# Reading a nanobody interface on HigB-1, edit by edit

A tyrosine sits on a loop just past a short helix in HigB-1, the toxin of a bacterial toxin–antitoxin pair. That ring, the helix and the protein's N-terminal stretch outline the site addressed here by a 115-residue nanobody.

Target sequence: MIKSFADKRTAAIFVGYAVRGLPLQMQGRARAKLLAIDAAKRLDDLRVPPGNRLEALHGDRRGQHSIRINDQWRVCFEWRDGEAWHVEVADYH

Starting nanobody: QLQLVESGGGLVQAGGSMRLSCAASRNINSLLTGWHRQAPGKQRELVAKILGGKANYADSVKGRFTISRDNTKNTVYLQMNSLKVEDTAVYYCAALDFDLGMAYWGQGTQVTVSS

Here is the predicted structure of the unmutated complex.
């Protein structure tokens, strides 16, 4: 269950508002990933489908995880006992 | 902090009606509020949302469900008509504060539609 967002555009995508300056197809894929994070009861639920490529993050994002949207974009989040915090659609070039 | 408490769930026959209520612990005028549901073995899905008097619905419930809000009572309602067995789920009230980036959830209320 998502408890907080790192920015307004991620929150807007989650509730189905279009965000200016982002491709609509990417926003649709991002929303599907956000809905999957919201529905997950355990972190391991996000290993399916395998294309999520669930990863623990390192360095500046230590303590976070990500799932893949596409080659450029990921959803980053902190996981706390069934809760997702500081959820962010992030550019990962 | 915002607390949300759902009520009004239970057992109903197919074709019947039910009204869900969601009481908020404080003013919700500026928040996007709505209802989500989760059927067994499925992802939680948005059912309806309302902000500034504008309501939006999932295609599966359009014409059967109505979301409304009474800001003087800090309460969100979901009127469910022409209920179907596939409407059986736990229904969650939600509020989203875009300025704080916070999502608030109720504990859920069970709705069971029998054939």
């Amino acid at each position: 269950m998502i408890k907080s967002f790192a920015d307004k555009r991620t929150a807007a995508i989650f509730v189905g508002y279009a965000v200016r300056g982002l491709p609509l197809q990417m926003q649709g894929r991002a929303r599907a990933k956000l809905l999957a994070i919201d529905a997950a009861k355990r972190l391991d639920d996000l290993r399916v489908p395998p294309g999520n490529r669930l990863e623990a993050l390192h360095g500046d994002r230590r303590g976070q995880h990500s799932i893949r949207i596409n080659d450029q974009w990921r959803v980053c989040f902190e996981w706390r006992d069934g809760e997702a915090w500081h959820v962010e659609v992030a550019d990962y070039h | 902090q915002l607390q949300l408490v759902e009520s009004g769930g239970g057992l109903v026959q197919a074709g019947g009606s039910m009204r869900l209520s969601c009481a908020a612990s404080r003013n919700i005028n500026s928040l996007l509020t709505g209802w989500h549901r989760q059927a067994p073995g499925k992802q939680r899905e948005l059912v309806a949302k309302i902000l500034g008097g504008k309501a939006n619905y999932a295609d599966s419930v359009k014409g059967r469900f109505t979301i409304s809000r009474d800001n003087t009572k800090n309460t969100v309602y979901l009127q469910m008509n022409s209920l179907k067995v596939e409407d059986t789920a736990v229904y969650y009230c939600a509020a989203l504060d875009f300025d704080l980036g916070m999502a608030y959830w109720g504990q859920g209320t069970q709705v069971t539609v029998s054939s």

Every structure and binding outcome here is computed, and none comes from a measurement. Numbering runs sequentially along each chain, without an antibody numbering scheme, and all edits are in the binder.

## Round 1: p.Phe98Ile

Q: Is the p.Phe98Ile variant predicted to bind more strongly than the start?

A: No, weaker. In CDR3, Phe98 rests against the target's Ala11, Ala12 and Tyr17. With isoleucine, the complex cannot be modelled reliably, perhaps because a branched chain cannot cover those small alanines as a flat ring does. Phe98 stays.

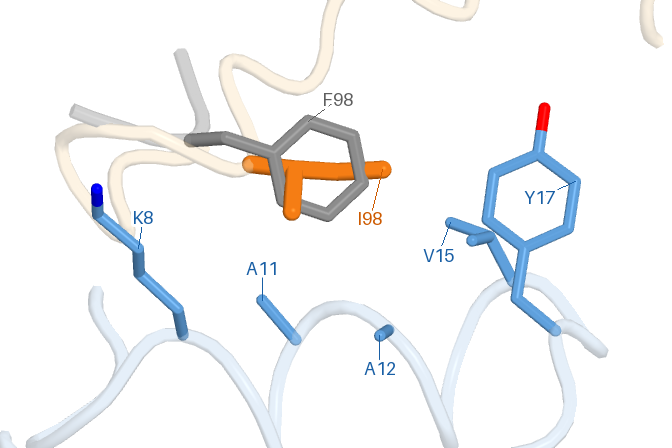
The p.Phe98Ile edit, with the old side chain gray, the new one orange, and target residues including Ala11, Ala12 and Tyr17 blue. In every panel, a dashed line is a polar contact in that particular model; the text follows the consensus of the predictions, so the two can differ.

## Round 2: p.Leu32Ile

Q: Will p.Leu32Ile let the binder engage the target more strongly?

A: No, far less strongly, by prediction. Leu32 in CDR1 touches the target's Val15, while the isoleucine variant finds no dependable placement. The two side chains are equal in size, so shape probably matters here. The start remains the best design so far.

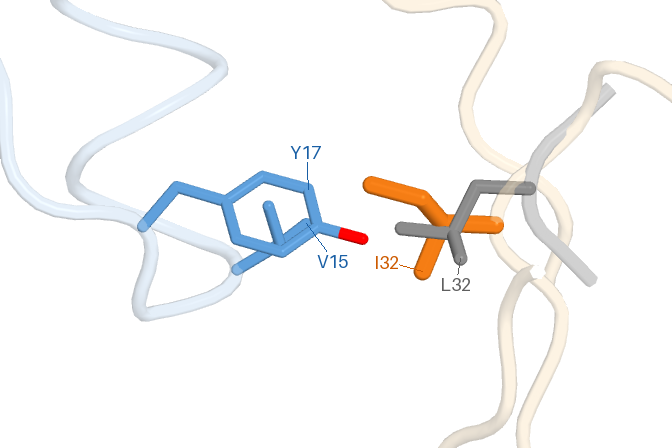
The p.Leu32Ile edit beside target Val15 and Tyr17.

## Round 3: p.Ala103Gln

Q: Is binding lost with p.Ala103Gln?

A: No, a large gain is predicted. Both residues at this CDR3 position lie against the target's Lys3 and share a backbone hydrogen bond with it. Elsewhere, framework Gln43 now meets target Leu35, and framework Leu46 meets target Val15. The longer side chain may help seat the nanobody, though its own contacts don't explain the gain. This becomes the best design so far.

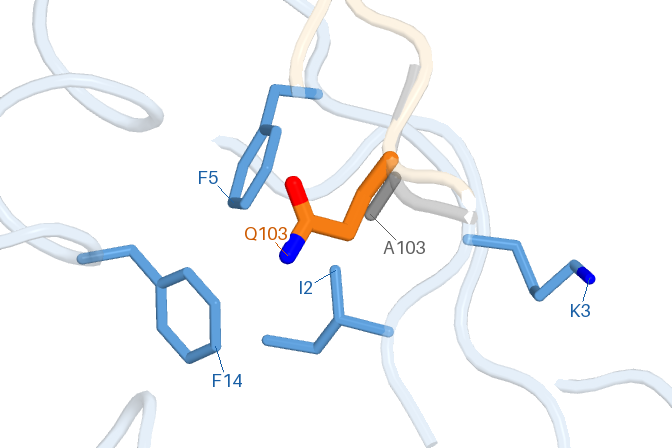
The p.Ala103Gln edit with target Ile2, Lys3, Phe5 and Phe14.

## Round 4: p.Lys49His, p.Gly101Asn, p.Met102Ile, p.Gln103Met

Q: Is this combination harmful or helpful?

A: Neither, apparently: predicted binding is about the same. In CDR2, His49 keeps lysine's hydrogen bond to the target's Val15 backbone and its contact with Tyr17. In CDR3, Asn101 adds packing against target Phe5, Asp7 and Lys8, and Met103 reaches target Phe5 and Phe14.

However, Ile102 gives up target Trp85, Leu46 leaves target Val15, and the salt bridge from binder Asp99 to target Lys8 disappears. Gains and losses may cancel, and the set is not kept.

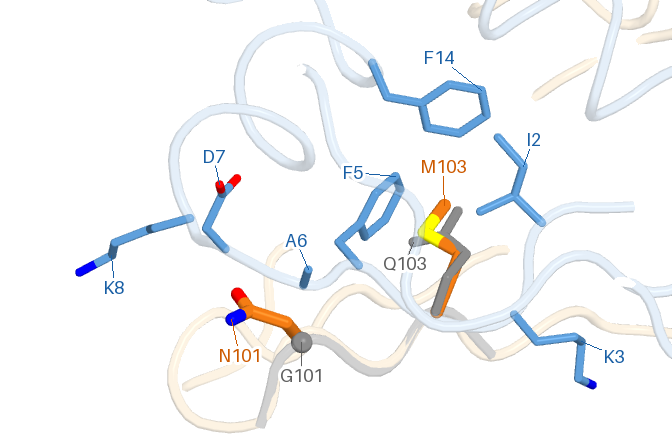
The p.Gln103Met and p.Gly101Asn edits near target Lys3, Phe5, Asp7, Lys8 and Phe14.

## Round 5: p.Leu51Tyr

Q: Is the p.Leu51Tyr variant a stronger binder than the best design so far?

A: No, it is predicted to be roughly equivalent. Leu51 in CDR2 only grazes the target's Tyr17, whereas tyrosine settles against it. The added aromatic contact brings no clear benefit alone, so leucine stays.

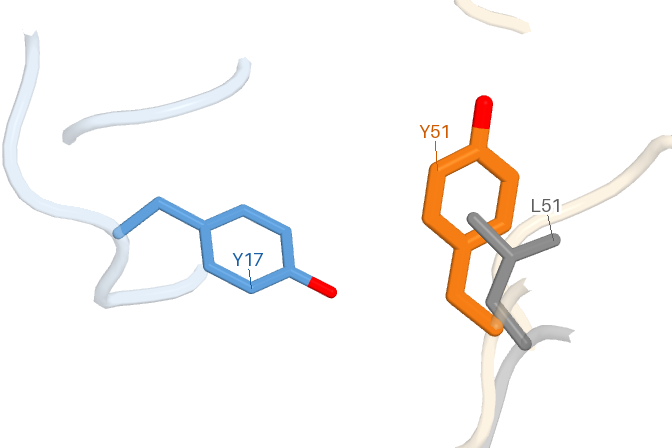
The p.Leu51Tyr edit next to target Tyr17.

## Round 6: p.Gly101Leu

Q: Will p.Gly101Leu let the binder engage the target more strongly?

A: No, much less strongly in the model. Leu101 keeps glycine's backbone hydrogen bond with target Phe5 and adds packing against Phe5, Asp7 and Lys8. Binder Gln103 also gains a hydrogen bond to the target's Ile2 backbone. Yet binder Gln43 loses target Leu35, and binder Leu46 and Leu96 both lose target Val15. Fitting leucine in may tilt the nanobody off that hydrophobic surface. Glycine stays.

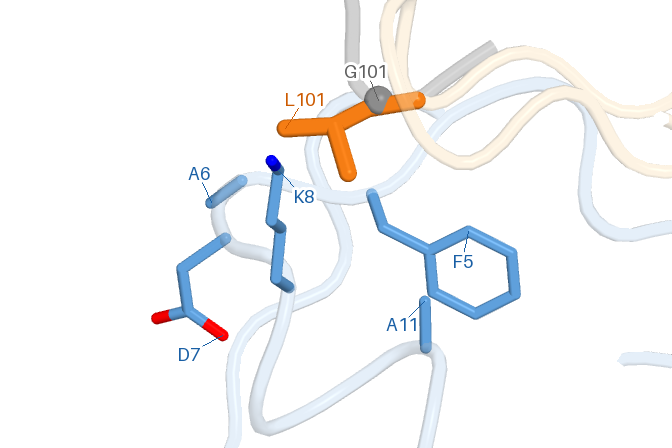
The p.Gly101Leu edit among target Phe5, Asp7 and Lys8.

## Round 7: p.Lys49Ser

Q: Is binding lost with p.Lys49Ser?

A: Yes, predicted binding declines sharply. Lys49 hydrogen-bonds to the target's Val15 backbone and lies along Tyr17. Serine, probably too short to reach, makes no lasting contact, and binder Gln103 also stops packing against target Lys3. The edit is dropped.

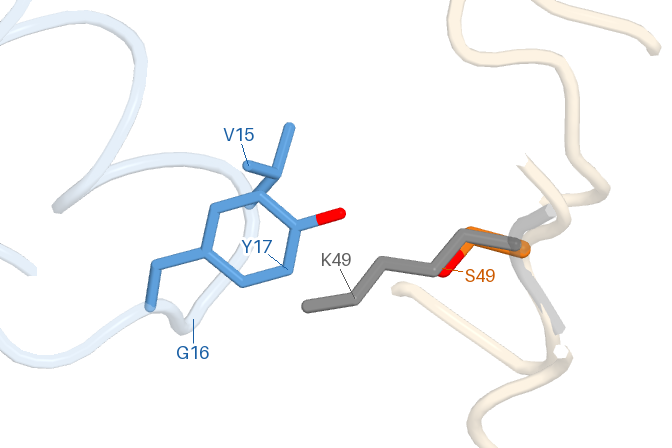
The p.Lys49Ser edit with target Val15, Gly16 and Tyr17.

## Round 8: p.Phe98Val, p.Gly101Leu, p.Met102Phe, p.Gln103Phe

Q: Are these CDR3 edits harmful or helpful?

A: Very harmful, the prediction suggests. Val98 loses the ring's contacts and merely brushes target Lys8. Leu101 spreads over target residues Phe5 to Lys8, Phe102 meets target Ser4 and Trp85, and Phe103 reaches target Phe5, Phe14 and Val15, while binder Leu46 leaves that valine. The set includes the unfavorable edit from round 6, but the blame cannot be apportioned. None is kept.

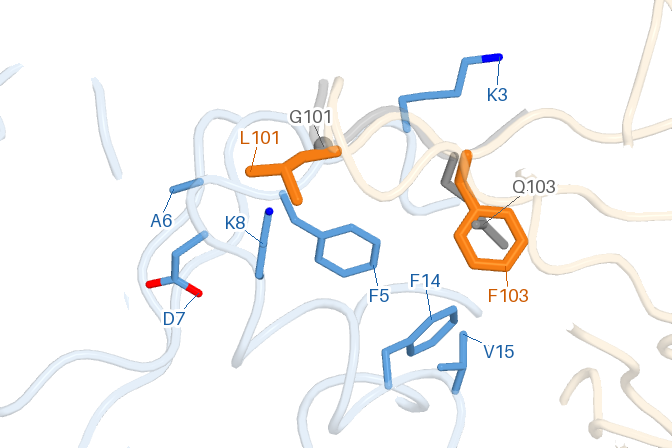
The p.Gly101Leu and p.Gln103Phe edits near target Phe5, Lys8, Phe14 and Val15.

## Round 9: p.Asn29Ser

Q: Does p.Asn29Ser make a stronger binder than the best design so far?

A: No, the two are computed to be about equivalent. Neither small polar residue at this CDR1 position holds a contact with the target, which likely explains the tie. Asparagine stays.

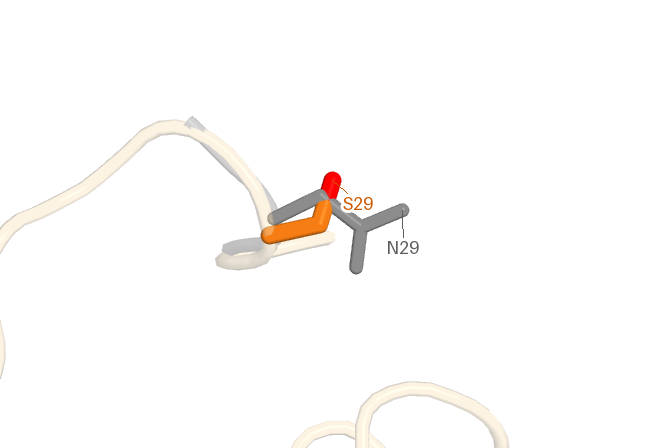
The p.Asn29Ser edit, with no target residue near enough to draw.

## Round 10: p.Leu32Tyr, p.Phe98Val, p.Gly101Trp, p.Met102Val

Q: Will these edits let the binder engage the target more strongly?

A: No, far weaker engagement is predicted. Beforehand, Leu32 touches target Val15 and Tyr17, Phe98 covers the helix alanines, Gly101 pairs with target Phe5, and Met102 meets target Trp85. Afterwards, no trustworthy arrangement emerges. Crowding at 32 and 101 and gaps at 98 and 102 are all possible causes. The set is discarded.

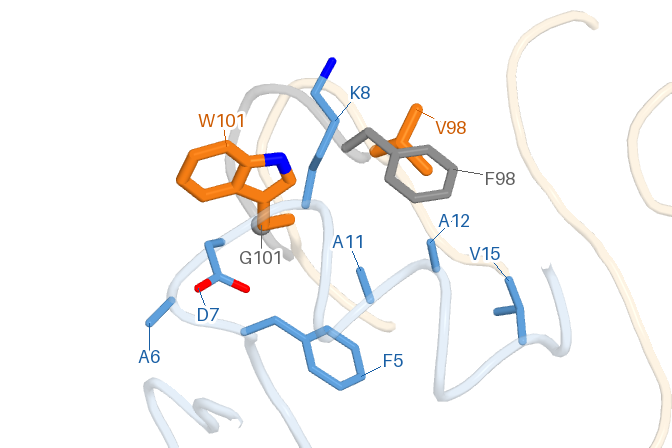
The p.Gly101Trp and p.Phe98Val edits with target Phe5, Lys8, Ala11 and Ala12.

## Round 11: p.Phe98Tyr

Q: Is binding lost with p.Phe98Tyr?

A: Yes, modelled binding declines steeply. Tyr98 keeps target Ala11 and picks up Lys8, but loses Ala12 and Tyr17. Only a hydroxyl is added, so its bulk or polarity seems enough to shift the ring. Phenylalanine stays.

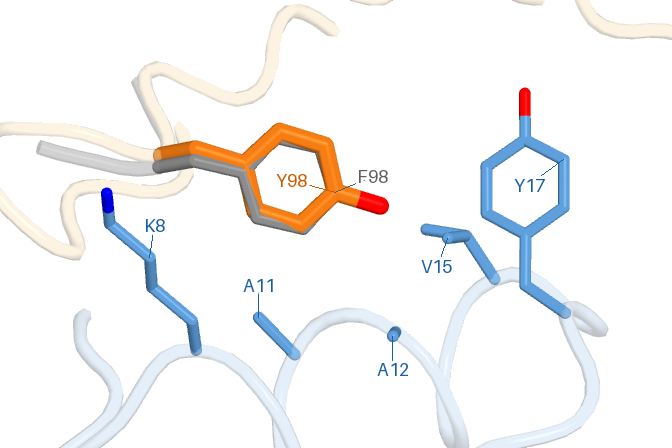
The p.Phe98Tyr edit beside target Lys8, Ala11, Ala12 and Tyr17.

## Round 12: p.Lys49Asp, p.Leu51Ile, p.Leu96Phe, p.Phe98Tyr

Q: Is this group harmful or helpful?

A: Harmful, apparently, with a large predicted drop. No reliable complex is available to show new contacts. Aspartate cannot donate Lys49's hydrogen bond, and phenylalanine may overfill the space where CDR3's Leu96 meets target Phe5, Ala11 and Val15. Leu51 has little contact to lose, while Tyr98 is unfavorable even alone. Nothing carries forward.

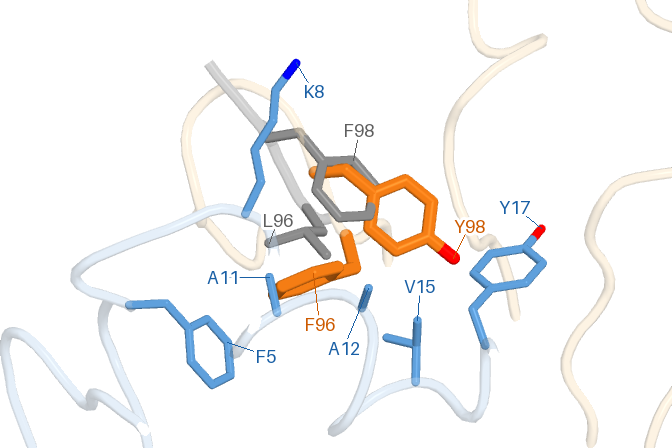
The p.Phe98Tyr and p.Leu96Phe edits near target Phe5, Ala11, Val15 and Tyr17.

## Round 13: p.Ile28Val, p.Asn29Ser, p.Leu51Tyr, p.Gln103Met

Q: Is this variant a stronger binder than the best design so far?

A: Yes, it is predicted to be stronger. Met103 keeps the backbone bond and packing with target Lys3 and adds Phe5 and Phe14, rings that suit a flexible, nonpolar chain. Tyr51 turns a glancing touch of target Tyr17 into packing, while CDR1 positions 28 and 29 remain without stable contacts.

The edits at 29 and 51 are each neutral alone, making Met103 a plausible contributor, but no variant isolates it. All four enter the best design so far.

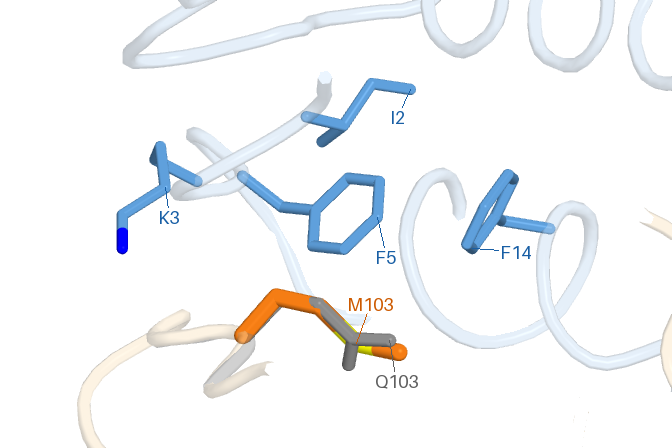
The p.Gln103Met edit with target Ile2, Lys3, Phe5 and Phe14.

## Round 14: p.Leu32Met, p.Lys49Met, p.Leu96Met, p.Met103Gln

Q: Will this set let the binder engage the target more strongly?

A: No, far less strongly, as computed. The edits replace Leu32 and Leu96 around target Val15, remove the amine that bonds to its backbone, and withdraw methionine from target Phe5 and Phe14. The variant cannot be placed with confidence, so the cause is unresolved. It is set aside.

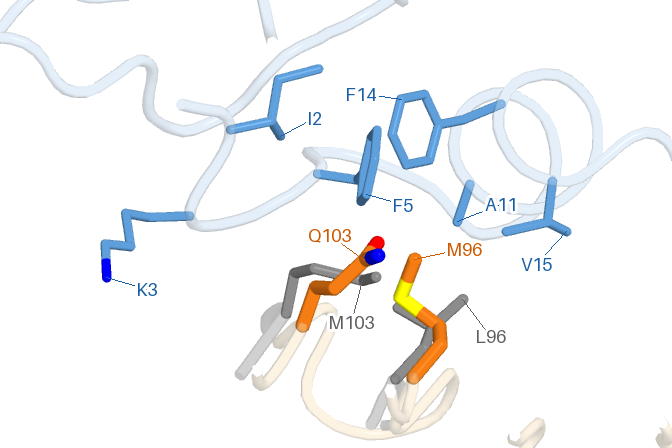
The p.Met103Gln and p.Leu96Met edits among target Lys3, Phe5, Phe14 and Val15.

## Round 15: p.Phe98Glu

Q: Is binding lost with p.Phe98Glu?

A: Yes, it is expected to decline greatly. Glu98 gives up target Ala11, Ala12 and Tyr17 and only skims Lys8, despite their opposite charges. Binder Tyr51 also loses target Tyr17. A carboxylate seems poorly suited to this nonpolar patch, and Phe98 stays.

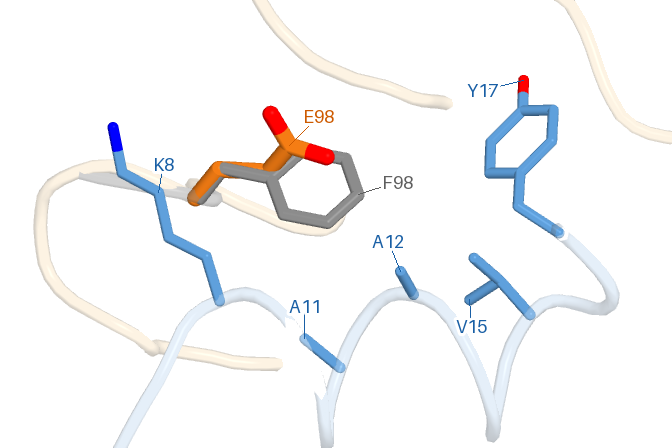
The p.Phe98Glu edit near target Lys8, Ala11, Ala12 and Tyr17.

## Round 16: p.Val28Ile, p.Leu96Val, p.Met102Leu, p.Met103Ala

Q: Are these edits harmful or helpful?

A: Markedly harmful, going by the prediction. Val28 has no stable contact to lose, but the other edits shorten side chains that reach target Phe5, Phe14, Val15 and Trp85. Lost hydrophobic packing is a reasonable guess, with no credible bound structure to check it against. The set is dropped.

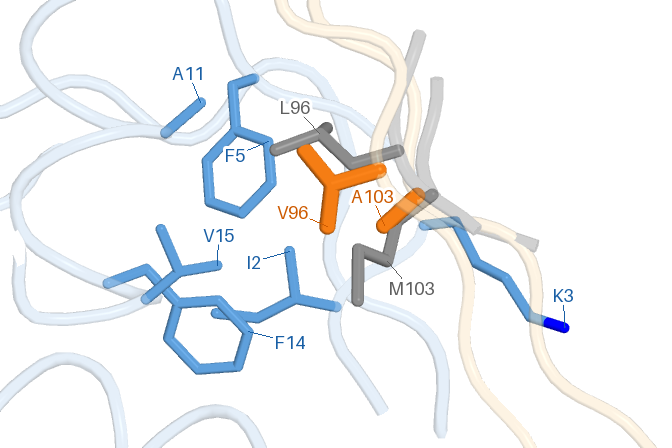
The p.Met103Ala and p.Leu96Val edits with target Phe5, Ala11, Phe14 and Val15.

## The best design overall

The round 13 design ranks highest, with a confidently modelled interface and far better predicted binding than the start. It differs from the start by p.Ile28Val, p.Asn29Ser, p.Leu51Tyr and p.Ala103Met.

Final sequence: QLQLVESGGGLVQAGGSMRLSCAASRNVSSLLTGWHRQAPGKQRELVAKIYGGKANYADSVKGRFTISRDNTKNTVYLQMNSLKVEDTAVYYCAALDFDLGMMYWGQGTQVTVSS

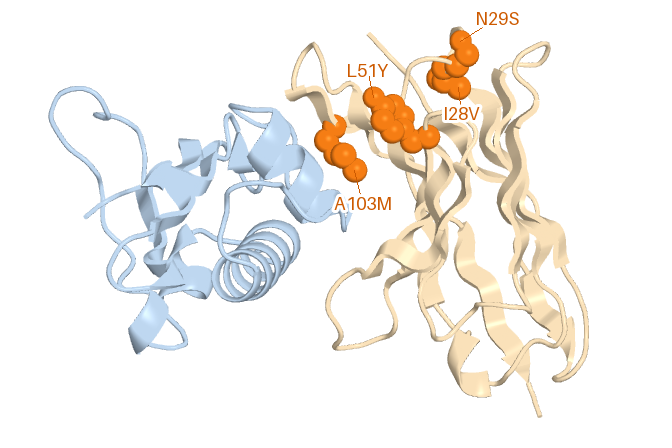
The whole final complex, with the target pale blue, the binder pale orange, and side chains that differ from the start as orange spheres.

## What HigB-1 wants from a binder

The predictions favor a closely fitted hydrophobic cover over the target's Ala11, Ala12, Val15 and Tyr17. That means phenylalanine at binder position 98, leucine at 32 and probably leucine at 96, which is only changed in combinations. Position 49 seems to need a hydrogen-bond donor that reaches the target's Val15 backbone, as lysine and histidine do. Tyrosine fits at 51.

Along the target's N-terminus, the favored design pairs backbones through binder Gly101 and Met103, with the methionine extending to target Phe5 and Phe14. Binder Met102 covers target Trp85, and framework Gln43, Leu46 and Trp105 add packing. Salt bridges join binder Asp99 to target Lys8 and binder Arg44 to target Asp38.

The predictions disfavor isoleucine, tyrosine or glutamate at 98, isoleucine at 32, serine at 49, leucine at 101 and alanine at 103. Even conservative swaps can be costly here, and a new local contact is worth judging by what the rest of the interface gives up.